The target is a KTSC domain-containing protein from Erythrobacteraceae. The site addressed here by an antibody Fv consists mainly of two helical stretches and their adjoining loops.

Target sequence: MLRATFSSSAISSASYNPVTGGLHIVFTSGRGYDFCGVPEAVWRGLCSAGSTGTFYNEVIRDHYQC

Starting Fv sequence: VH: QVQLQESGPGLVKPSETLSLTCTVSGGSINSPAYYWGWIRQPPGKGLEWIGSIYYNGSTKYNPSLKSRVTISVDTSKNQFSLKMNSMTAADTAVYYCARREIIYGTGGGGGGLGGYQYWGQGTLVTVSS VL: QSALTQPPSVSGAPGQRVAISCTGSSANIGDENSFHWYQQLPRTAPKLLIYGNDKRPSGVPDRFSGSQSGTSASLVITGLQPEDEADYFCQSYDDSLRANVFGTGTKVTVL

In silico complex, binder last:
């Protein structure tokens, strides 16, 4: 289980299972969301993004639904 | 170096379907590093994003066009395609395929989804009787 | 869809500085926008000049620079050269439109 925290005003933390592709994102509101089948490249992109919220909206949002 | 090349008809009749293919050489489309896009430009006008596809088949479309657009990928042929139904004169444009990369920063959050760095040469599609 | 406004034209003499604004109307969730810039010579495909607000791809001269503030971005060309005469477009993802949006375009004229 890989974990990250963010300085984003929208996303506070995330955790990723590279074996299953399971991704959990905790938003700054305190709500969590689960995503399934997420490629590790997408996880690495989220963790590296200069704008975490933009990456989430463009790459993850509305995709990888369980 | 990766190269992209659009192919398809240059003339389409009104109400018919446009079918374009982008052939990728010098690199593989079957890669988690890249997003593949279609962008068009009416003559003398600006650029309009049509949509994109990831190697796993995941798509995102411009909502203004979504009802009549399908983008697909064929990893065995190293190609991705655009179909656009119900063509009108307003759809006359140069159509480009292009590639973006997921960029990994070295710290300080310098990465994310990059710009479209590699483009095909573009193909003019004219919609006329 | 035209959420990114640019001036239609700017001009400068060789060696001078020009700046191109890109003004948007919306921002992504809680973060700064991520802008990309393209140069387009006549009858050619766009060429990426700047990605991620301020980063240059290999081969782009350092006289091109980008910056971002909120929903707006700026491309600056210093040491203007005749080959810089072209159209320039910004691009970002607009979360409210759920679409990538290109700017209206700016023609740079070298006097």
């Amino acid at each position: 289980m890989l974990r990250a925290t963010f300085s984003s005003s929208a996303i506070s933390s995330a955790s990723y299972n590279p074996v299953t592709g399971g991704l959990h994102i905790v938003f700054t509101s305190g709500r969590g969301y689960d995503f399934c089948g997420v490629p590790e490249a997408v996880w690495r992109g989220l963790c590296s993004a200069g704008s975490t919220g933009t990456f989430y909206n463009e790459v993850i949002r509305d995709h990888y639904q369980c | 170096q990766v190269q992209l090349q659009e192919s398809g008809p240059g003339l389409v009749k009104p109400s018919e379907t446009l079918s374009l293919t982008c052939t990728v050489s010098g690199g593989s489309i079957n890669s988690p590093a890249y997003y593949w896009g279609w962008i068009r430009q009416p003559p003398g006008k600006g650029l309009e994003w049509i949509g994109s596809i990831y190697y796993n088949g995941s798509t995102k479309y411009n909502p203004s066009l979504k009802s009549r657009v399908t983008i697909s990928v064929d990893t065995s042929k190293n190609q991705f395609s655009l179909k656009m139904n119900s063509m009108t004169a307003a759809d006359t444009a140069v159509y480009y395929c292009a590639r973006r990369e997921i960029i990994y920063g070295t710290g300080g959050g310098g990465g994310g989804l990059g710009g479209y760095q590699y483009w095909g040469q573009g193909t003019l599609v004219t919609v006329s009787s | 869809q035209s959420a990114l406004t640019q001036p239609p034209s700017v001009s400068g003499a060789p060696g001078q500085r020009v700046a191109i604004s890109c003004t948007g109307s919306s921002a992504n969730i809680g973060d700064e926008n991520s802008f990309h810039w393209y140069q387009q010579l006549p009858r050619t495909a766009p060429k990426l000049l700047i990605y991620g607000n301020d980063k240059r791809p290999s081969g782009v001269p350092d006289r091109f620079s980008g910056s971002q503030s909120g929903t707006s971005a700026s491309l600056v060309i210093t040491g203007l050269q005749p080959e810089d005469e072209a159209d320039y477009f910004c691009q970002s993802y607009d979360d409210s439109l759920r679409a990538n949006v290109f700017g209206t375009g700016t023609k740079v004229t070298v006097l």

All structures and binding effects below are computed, and none has been measured. Antibody residues carry the prefix H: (heavy chain) or L: (light chain), and target residues have none. Numbering is sequential along each chain. Each variant is compared with the parent sequence, the best design up to that point.

L:D31L replaces a CDR-L1 aspartate that lightly contacts Ser9, Gly53 and Thr54. The substitution is predicted to weaken binding greatly. The variant cannot be placed reliably on the target, so its contacts are unknown, but a hydrophobic leucine may be ill suited to this small polar patch.

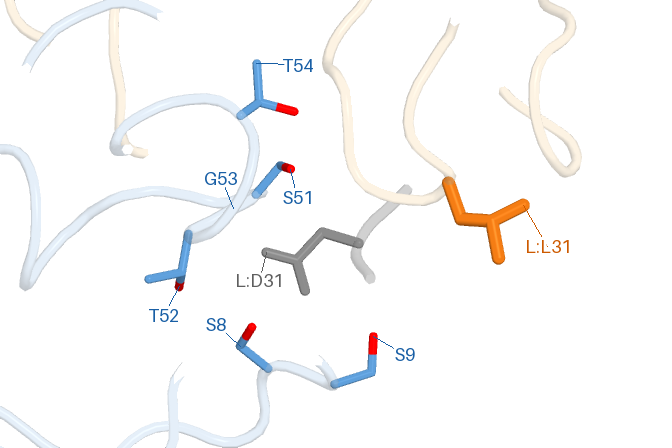
L:D31L, laid onto the parent pose near Ser8, Ser9, Gly53 and Thr54, with the old side chain in gray, the new one in orange and target residues in blue. Throughout, dashed lines are the polar contacts of just the one model drawn; the description keeps to bonds found in a majority of the models.

H:G111Y adds an aromatic side chain to a CDR-H3 glycine that forms backbone-to-backbone hydrogen bonds with Ser48 and Gly50. This variant is expected to be a much weaker binder. Its binding geometry is uncertain. Such a close approach of two main chains probably leaves no room for a ring, or requires a conformation that favors glycine.

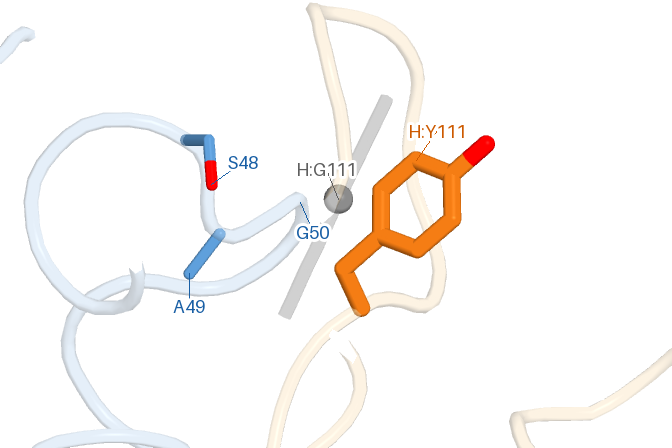
H:G111Y beside Ser48, Ala49 and Gly50.

H:R100Y exchanges the CDR-H3 arginine that forms a salt bridge with Glu58. Binding is predicted to weaken sharply. The tyrosine hydrogen bonds to Glu58, but the pose shifts, and heavy-chain packing against Ala41, Val42 and Glu58 is lost at other positions. A neutral hydrogen bond appears to be a poor replacement for the charge pair.

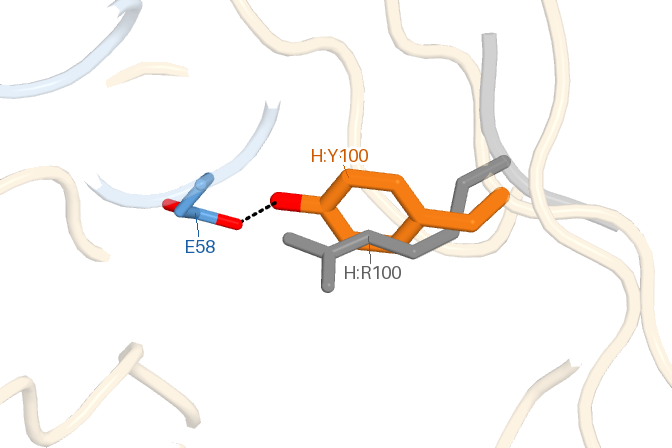
H:R100Y and Glu58, with the parent laid onto the variant's pose.

L:E32G removes the side chain of a CDR-L1 glutamate whose backbone hydrogen bonds to Ser51 and Thr54. The result is expected to be a weaker binder. Glycine only grazes Gly50 and Ser51, H:Gly109 loses its backbone bond to Gly50, and CDR-H1 and CDR-H2 contacts rearrange. Added flexibility may keep the loop from holding its backbone in a bonding position.

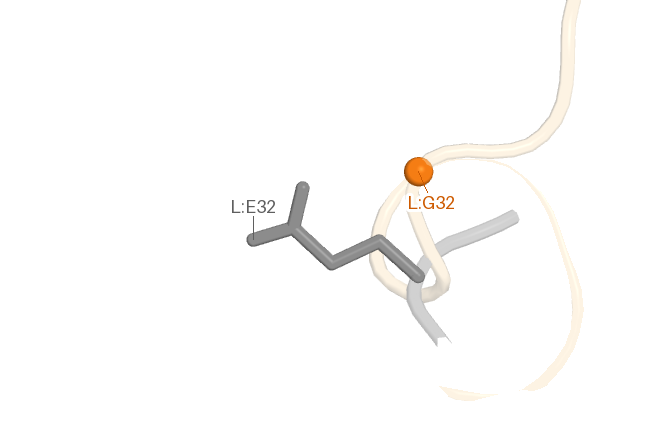
L:E32G, with no target residue close enough to be drawn.

H:Y35F removes the hydroxyl from a CDR-H1 tyrosine in marginal contact with Val42, Val59 and Tyr64. This is predicted to strengthen binding, and the variant becomes the parent sequence. Phenylalanine packs against Val59 and His63. H:Pro32 moves from Ala41 to Pro39, H:Tyr54 trades Val42 for contact with His63 and a hydrogen bond to Tyr64, and H:Lys60 leaves Glu58. Without the hydroxyl, the ring probably settles more easily against the nonpolar valine.

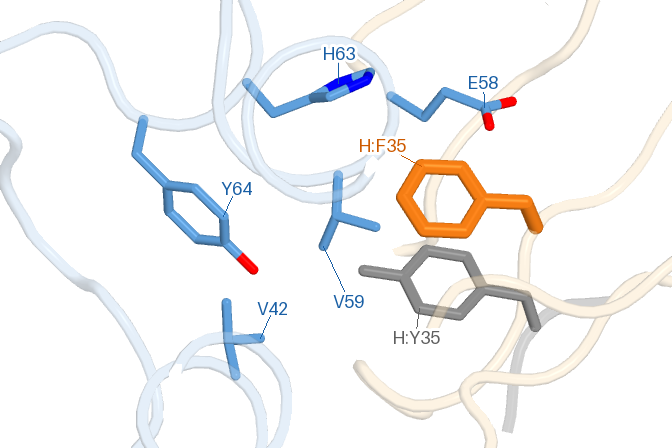
H:Y35F among Val42, Val59, His63 and Tyr64.

H:R100D reverses the charge of the arginine paired with Glu58. A far weaker binder is expected. Aspartate makes no stable target contact, and although CDR-H3 gains some contacts elsewhere, H:Tyr104 loses Ala41 and Arg44. Repulsion from Glu58 is likely, and together with H:R100Y this suggests that the position needs a positive charge.

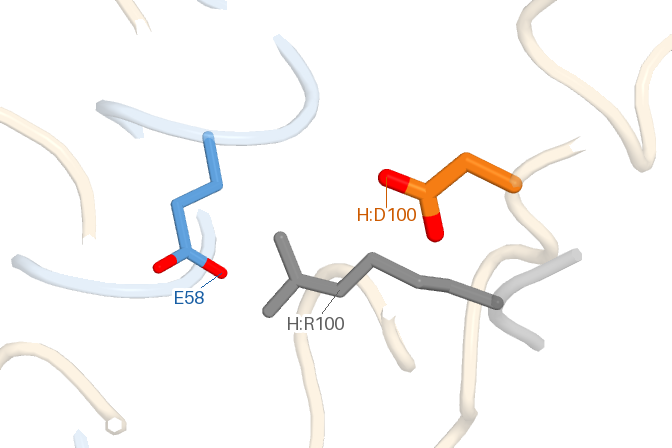
H:R100D shown with Glu58.

L:E32S shortens the CDR-L1 glutamate, which in the current parent hydrogen bonds to Ser8, Ser9, Ser51 and Gly53 through its side chain, and to Ser51 and Thr54 through its backbone. The substitution is predicted to strengthen binding and is carried forward. Serine only brushes Ser51 and Thr54, and L:Asn33 loses a bond to Thr54, but L:Asp31 now hydrogen bonds to Ser8 and the Ser9 backbone. Serine may make room for this neighbor without loosening the loop as glycine would.

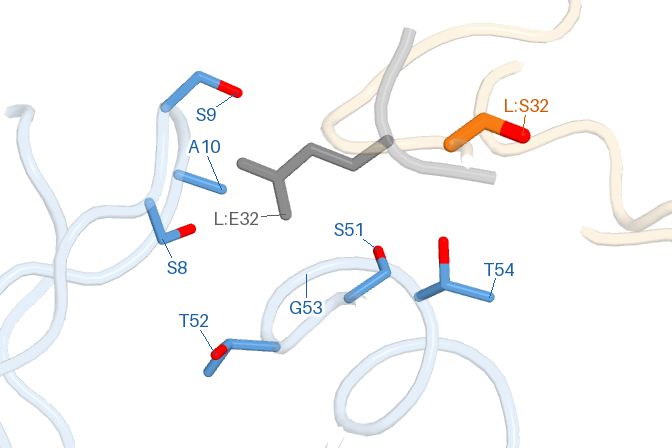
L:E32S near Ser8, Ser9, Ser51, Gly53 and Thr54.

H:A33L enlarges a CDR-H1 alanine that has no persistent contact with the target. The variant is expected to be a stronger binder and becomes the parent sequence. Leucine just reaches Ala41. It may bury a little more nonpolar surface, although so slight a contact does not fully explain the gain.

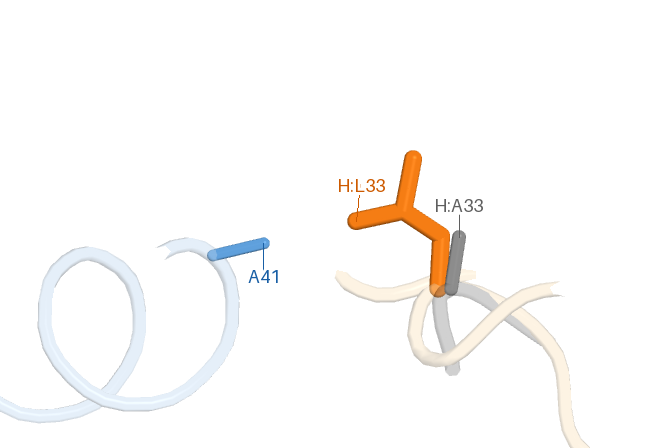
H:A33L shown with Ala41.

H:Y55R replaces a CDR-H2 tyrosine lying at the edge of contact with Gly37, Pro39 and Tyr64. It is predicted to weaken binding substantially. Arginine finds no lasting partner. Despite some new contacts elsewhere, H:Ile102 loses Phe55, and H:Tyr104 loses Gly45 and its hydrogen bond to Ala41. A flexible, charged side chain seems a poor match for this uncharged patch.

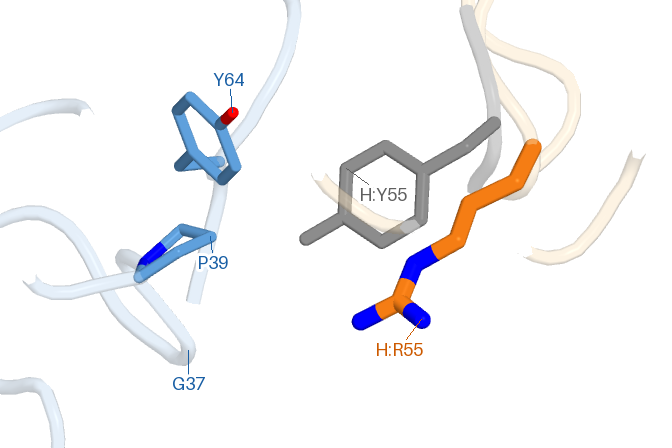
H:Y55R near Gly37, Pro39 and Tyr64.

H:Y55W puts a larger ring in place of the same loosely engaged tyrosine. Predicted binding is essentially unchanged, and the parent sequence is kept. Tryptophan rests on Pro39 and hydrogen bonds to Tyr64, while L:Asp95 loses its hydrogen bond to Asn57. The position appears to accept either aromatic residue, with no net benefit from extra size.

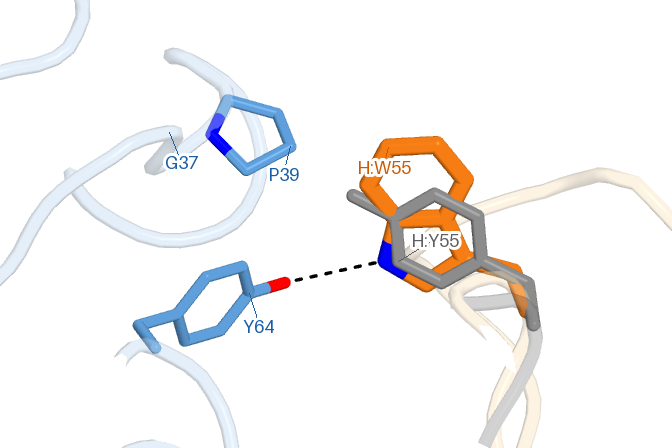
H:Y55W near Gly37, Pro39 and Tyr64.

H:K60N shortens and neutralizes a CDR-H2 lysine that hydrogen bonds to the Asn57 backbone and lies against His63. The variant is expected to be a much weaker binder. Asparagine hydrogen bonds to His63 but does not reach Asn57, which also loses its bond to L:Asp95. New light-chain contacts with Thr54 and Glu58 do not compensate. Lysine's length probably matters, and perhaps also its charge near Glu58 and Asp62.

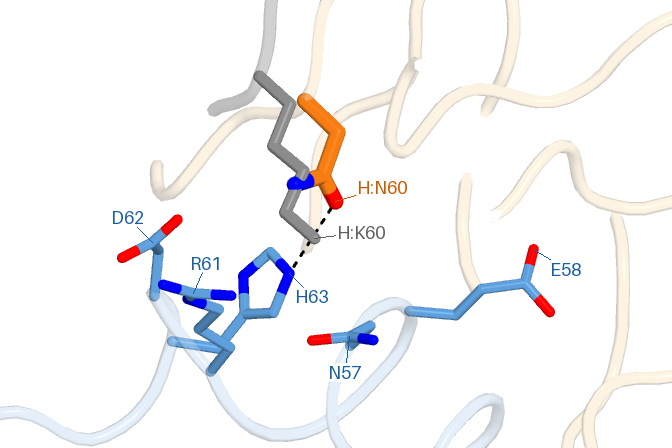
H:K60N with Asn57, Glu58, Asp62 and His63.

H:Y104L replaces a CDR-H3 tyrosine that packs against Ala41, Arg44 and Gly45 and hydrogen bonds to the Ala41 backbone. Binding is predicted to stay about the same, so the substitution is not retained. Leucine keeps only the Arg44 contact, while CDR-L1 gains contacts with Ser9, Ala10 and Asn57. Either these offset the loss, or the tyrosine's additional contacts contribute little.

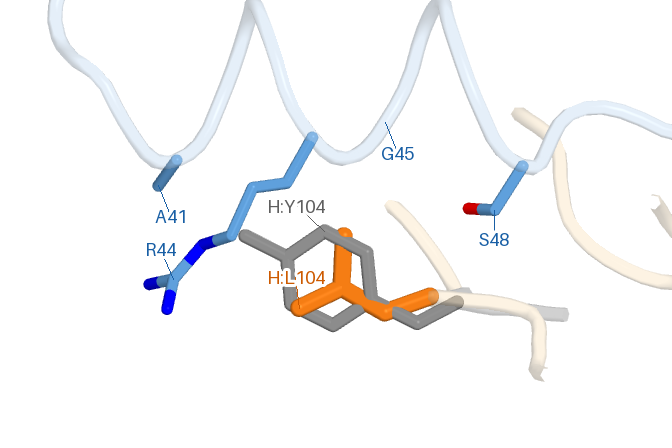
H:Y104L alongside Ala41, Arg44, Gly45 and Ser48.

H:S58Y enlarges a CDR-H2 serine that sits against His63 and hydrogen bonds to it. This is predicted to weaken binding greatly. Tyrosine packs against Asp62 and His63 without the hydrogen bond, and the bond between L:Asp95 and Asn57 also disappears. A short side chain likely places its hydroxyl where the much longer tyrosine cannot.

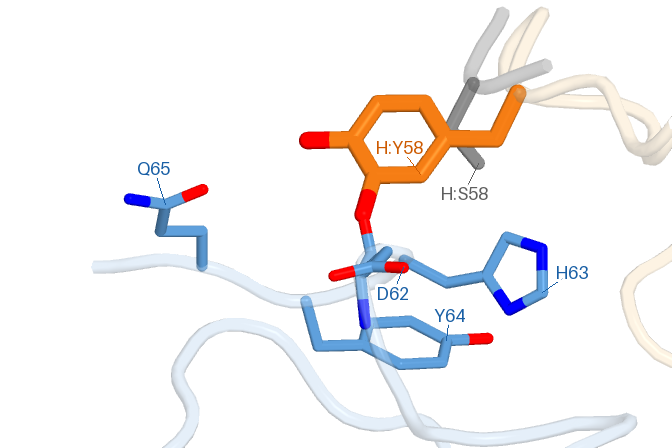
H:S58Y beside Asp62, His63 and Tyr64.

L:R98W replaces a CDR-L3 arginine that forms a salt bridge with Asp62 while lying near the similarly charged Arg61. The variant is expected to be a far weaker binder. Tryptophan lies against Arg61, but the salt bridge is gone, as is the hydrogen bond from L:Asp95 to Asn57. Attraction to Asp62 apparently outweighs any repulsion from Arg61.

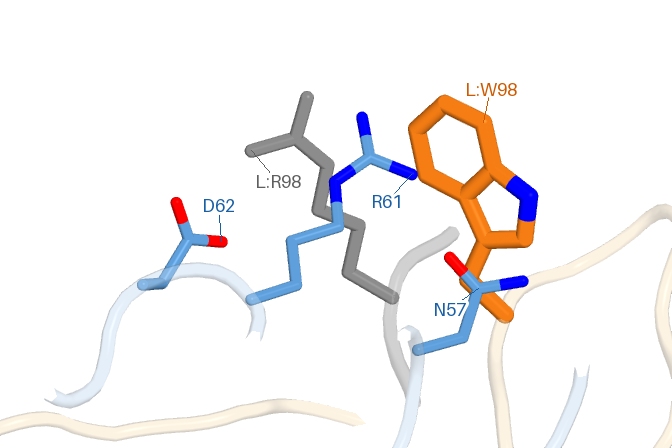
L:R98W with Asn57, Arg61 and Asp62.

L:S34V changes a CDR-L1 serine that makes glancing contact with Thr54. No appreciable change in binding is predicted, and the parent sequence stands. Valine packs against Thr54, but this small contact seems to bring no net advantage.

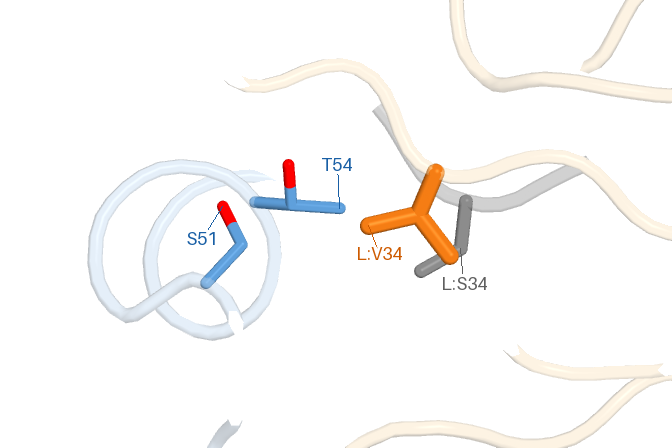
L:S34V near Ser51 and Thr54.

The best design combines H:A33L/H:Y35F/L:E32S. It is expected to be a much stronger binder than the starting Fv, and its interface is modelled with confidence.

Final Fv sequence: VH: QVQLQESGPGLVKPSETLSLTCTVSGGSINSPLYFWGWIRQPPGKGLEWIGSIYYNGSTKYNPSLKSRVTISVDTSKNQFSLKMNSMTAADTAVYYCARREIIYGTGGGGGGLGGYQYWGQGTLVTVSS VL: QSALTQPPSVSGAPGQRVAISCTGSSANIGDSNSFHWYQQLPRTAPKLLIYGNDKRPSGVPDRFSGSQSGTSASLVITGLQPEDEADYFCQSYDDSLRANVFGTGTKVTVL

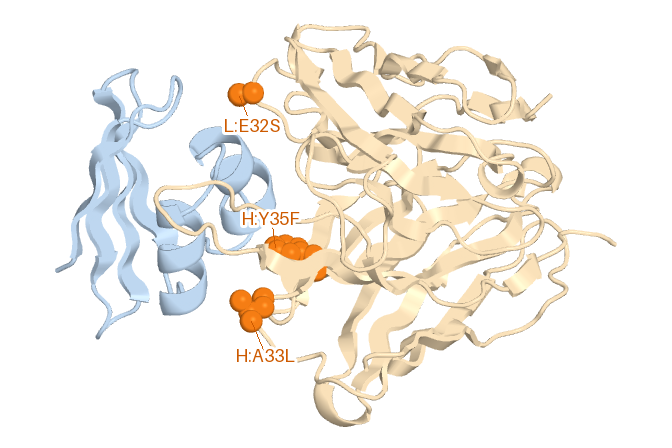
The final complex, with the target in pale blue, the Fv in pale orange and the side chains that differ from the start as orange spheres.

Against this target, the predictions favor positive partners for the acidic residues: H:Arg100 for Glu58 and L:Arg98 for Asp62. Around His63 they favor a long lysine at H:60 that reaches the Asn57 backbone, a small hydrogen-bonding residue at H:58, and phenylalanine over tyrosine at H:35, where the ring joins H:Ile102 and H:Leu113 around Val59. H:Tyr54 on His63 and Tyr64, and L:Asp95 paired with Arg61, also belong to the modelled interface, although neither is varied here.

Near the target's serine- and glycine-rich loops, the preferred residues are compact: glycine at H:111, aspartate at L:31 and serine at L:32. Leucine is favored over alanine at H:33. There is latitude for tyrosine or tryptophan at H:55, tyrosine or leucine at H:104, and serine or valine at L:34. The predictions disfavor removing either arginine salt bridge, shortening H:Lys60, adding a bulky ring at H:58 or H:111, and placing arginine at H:55, leucine at L:31 or glycine at L:32.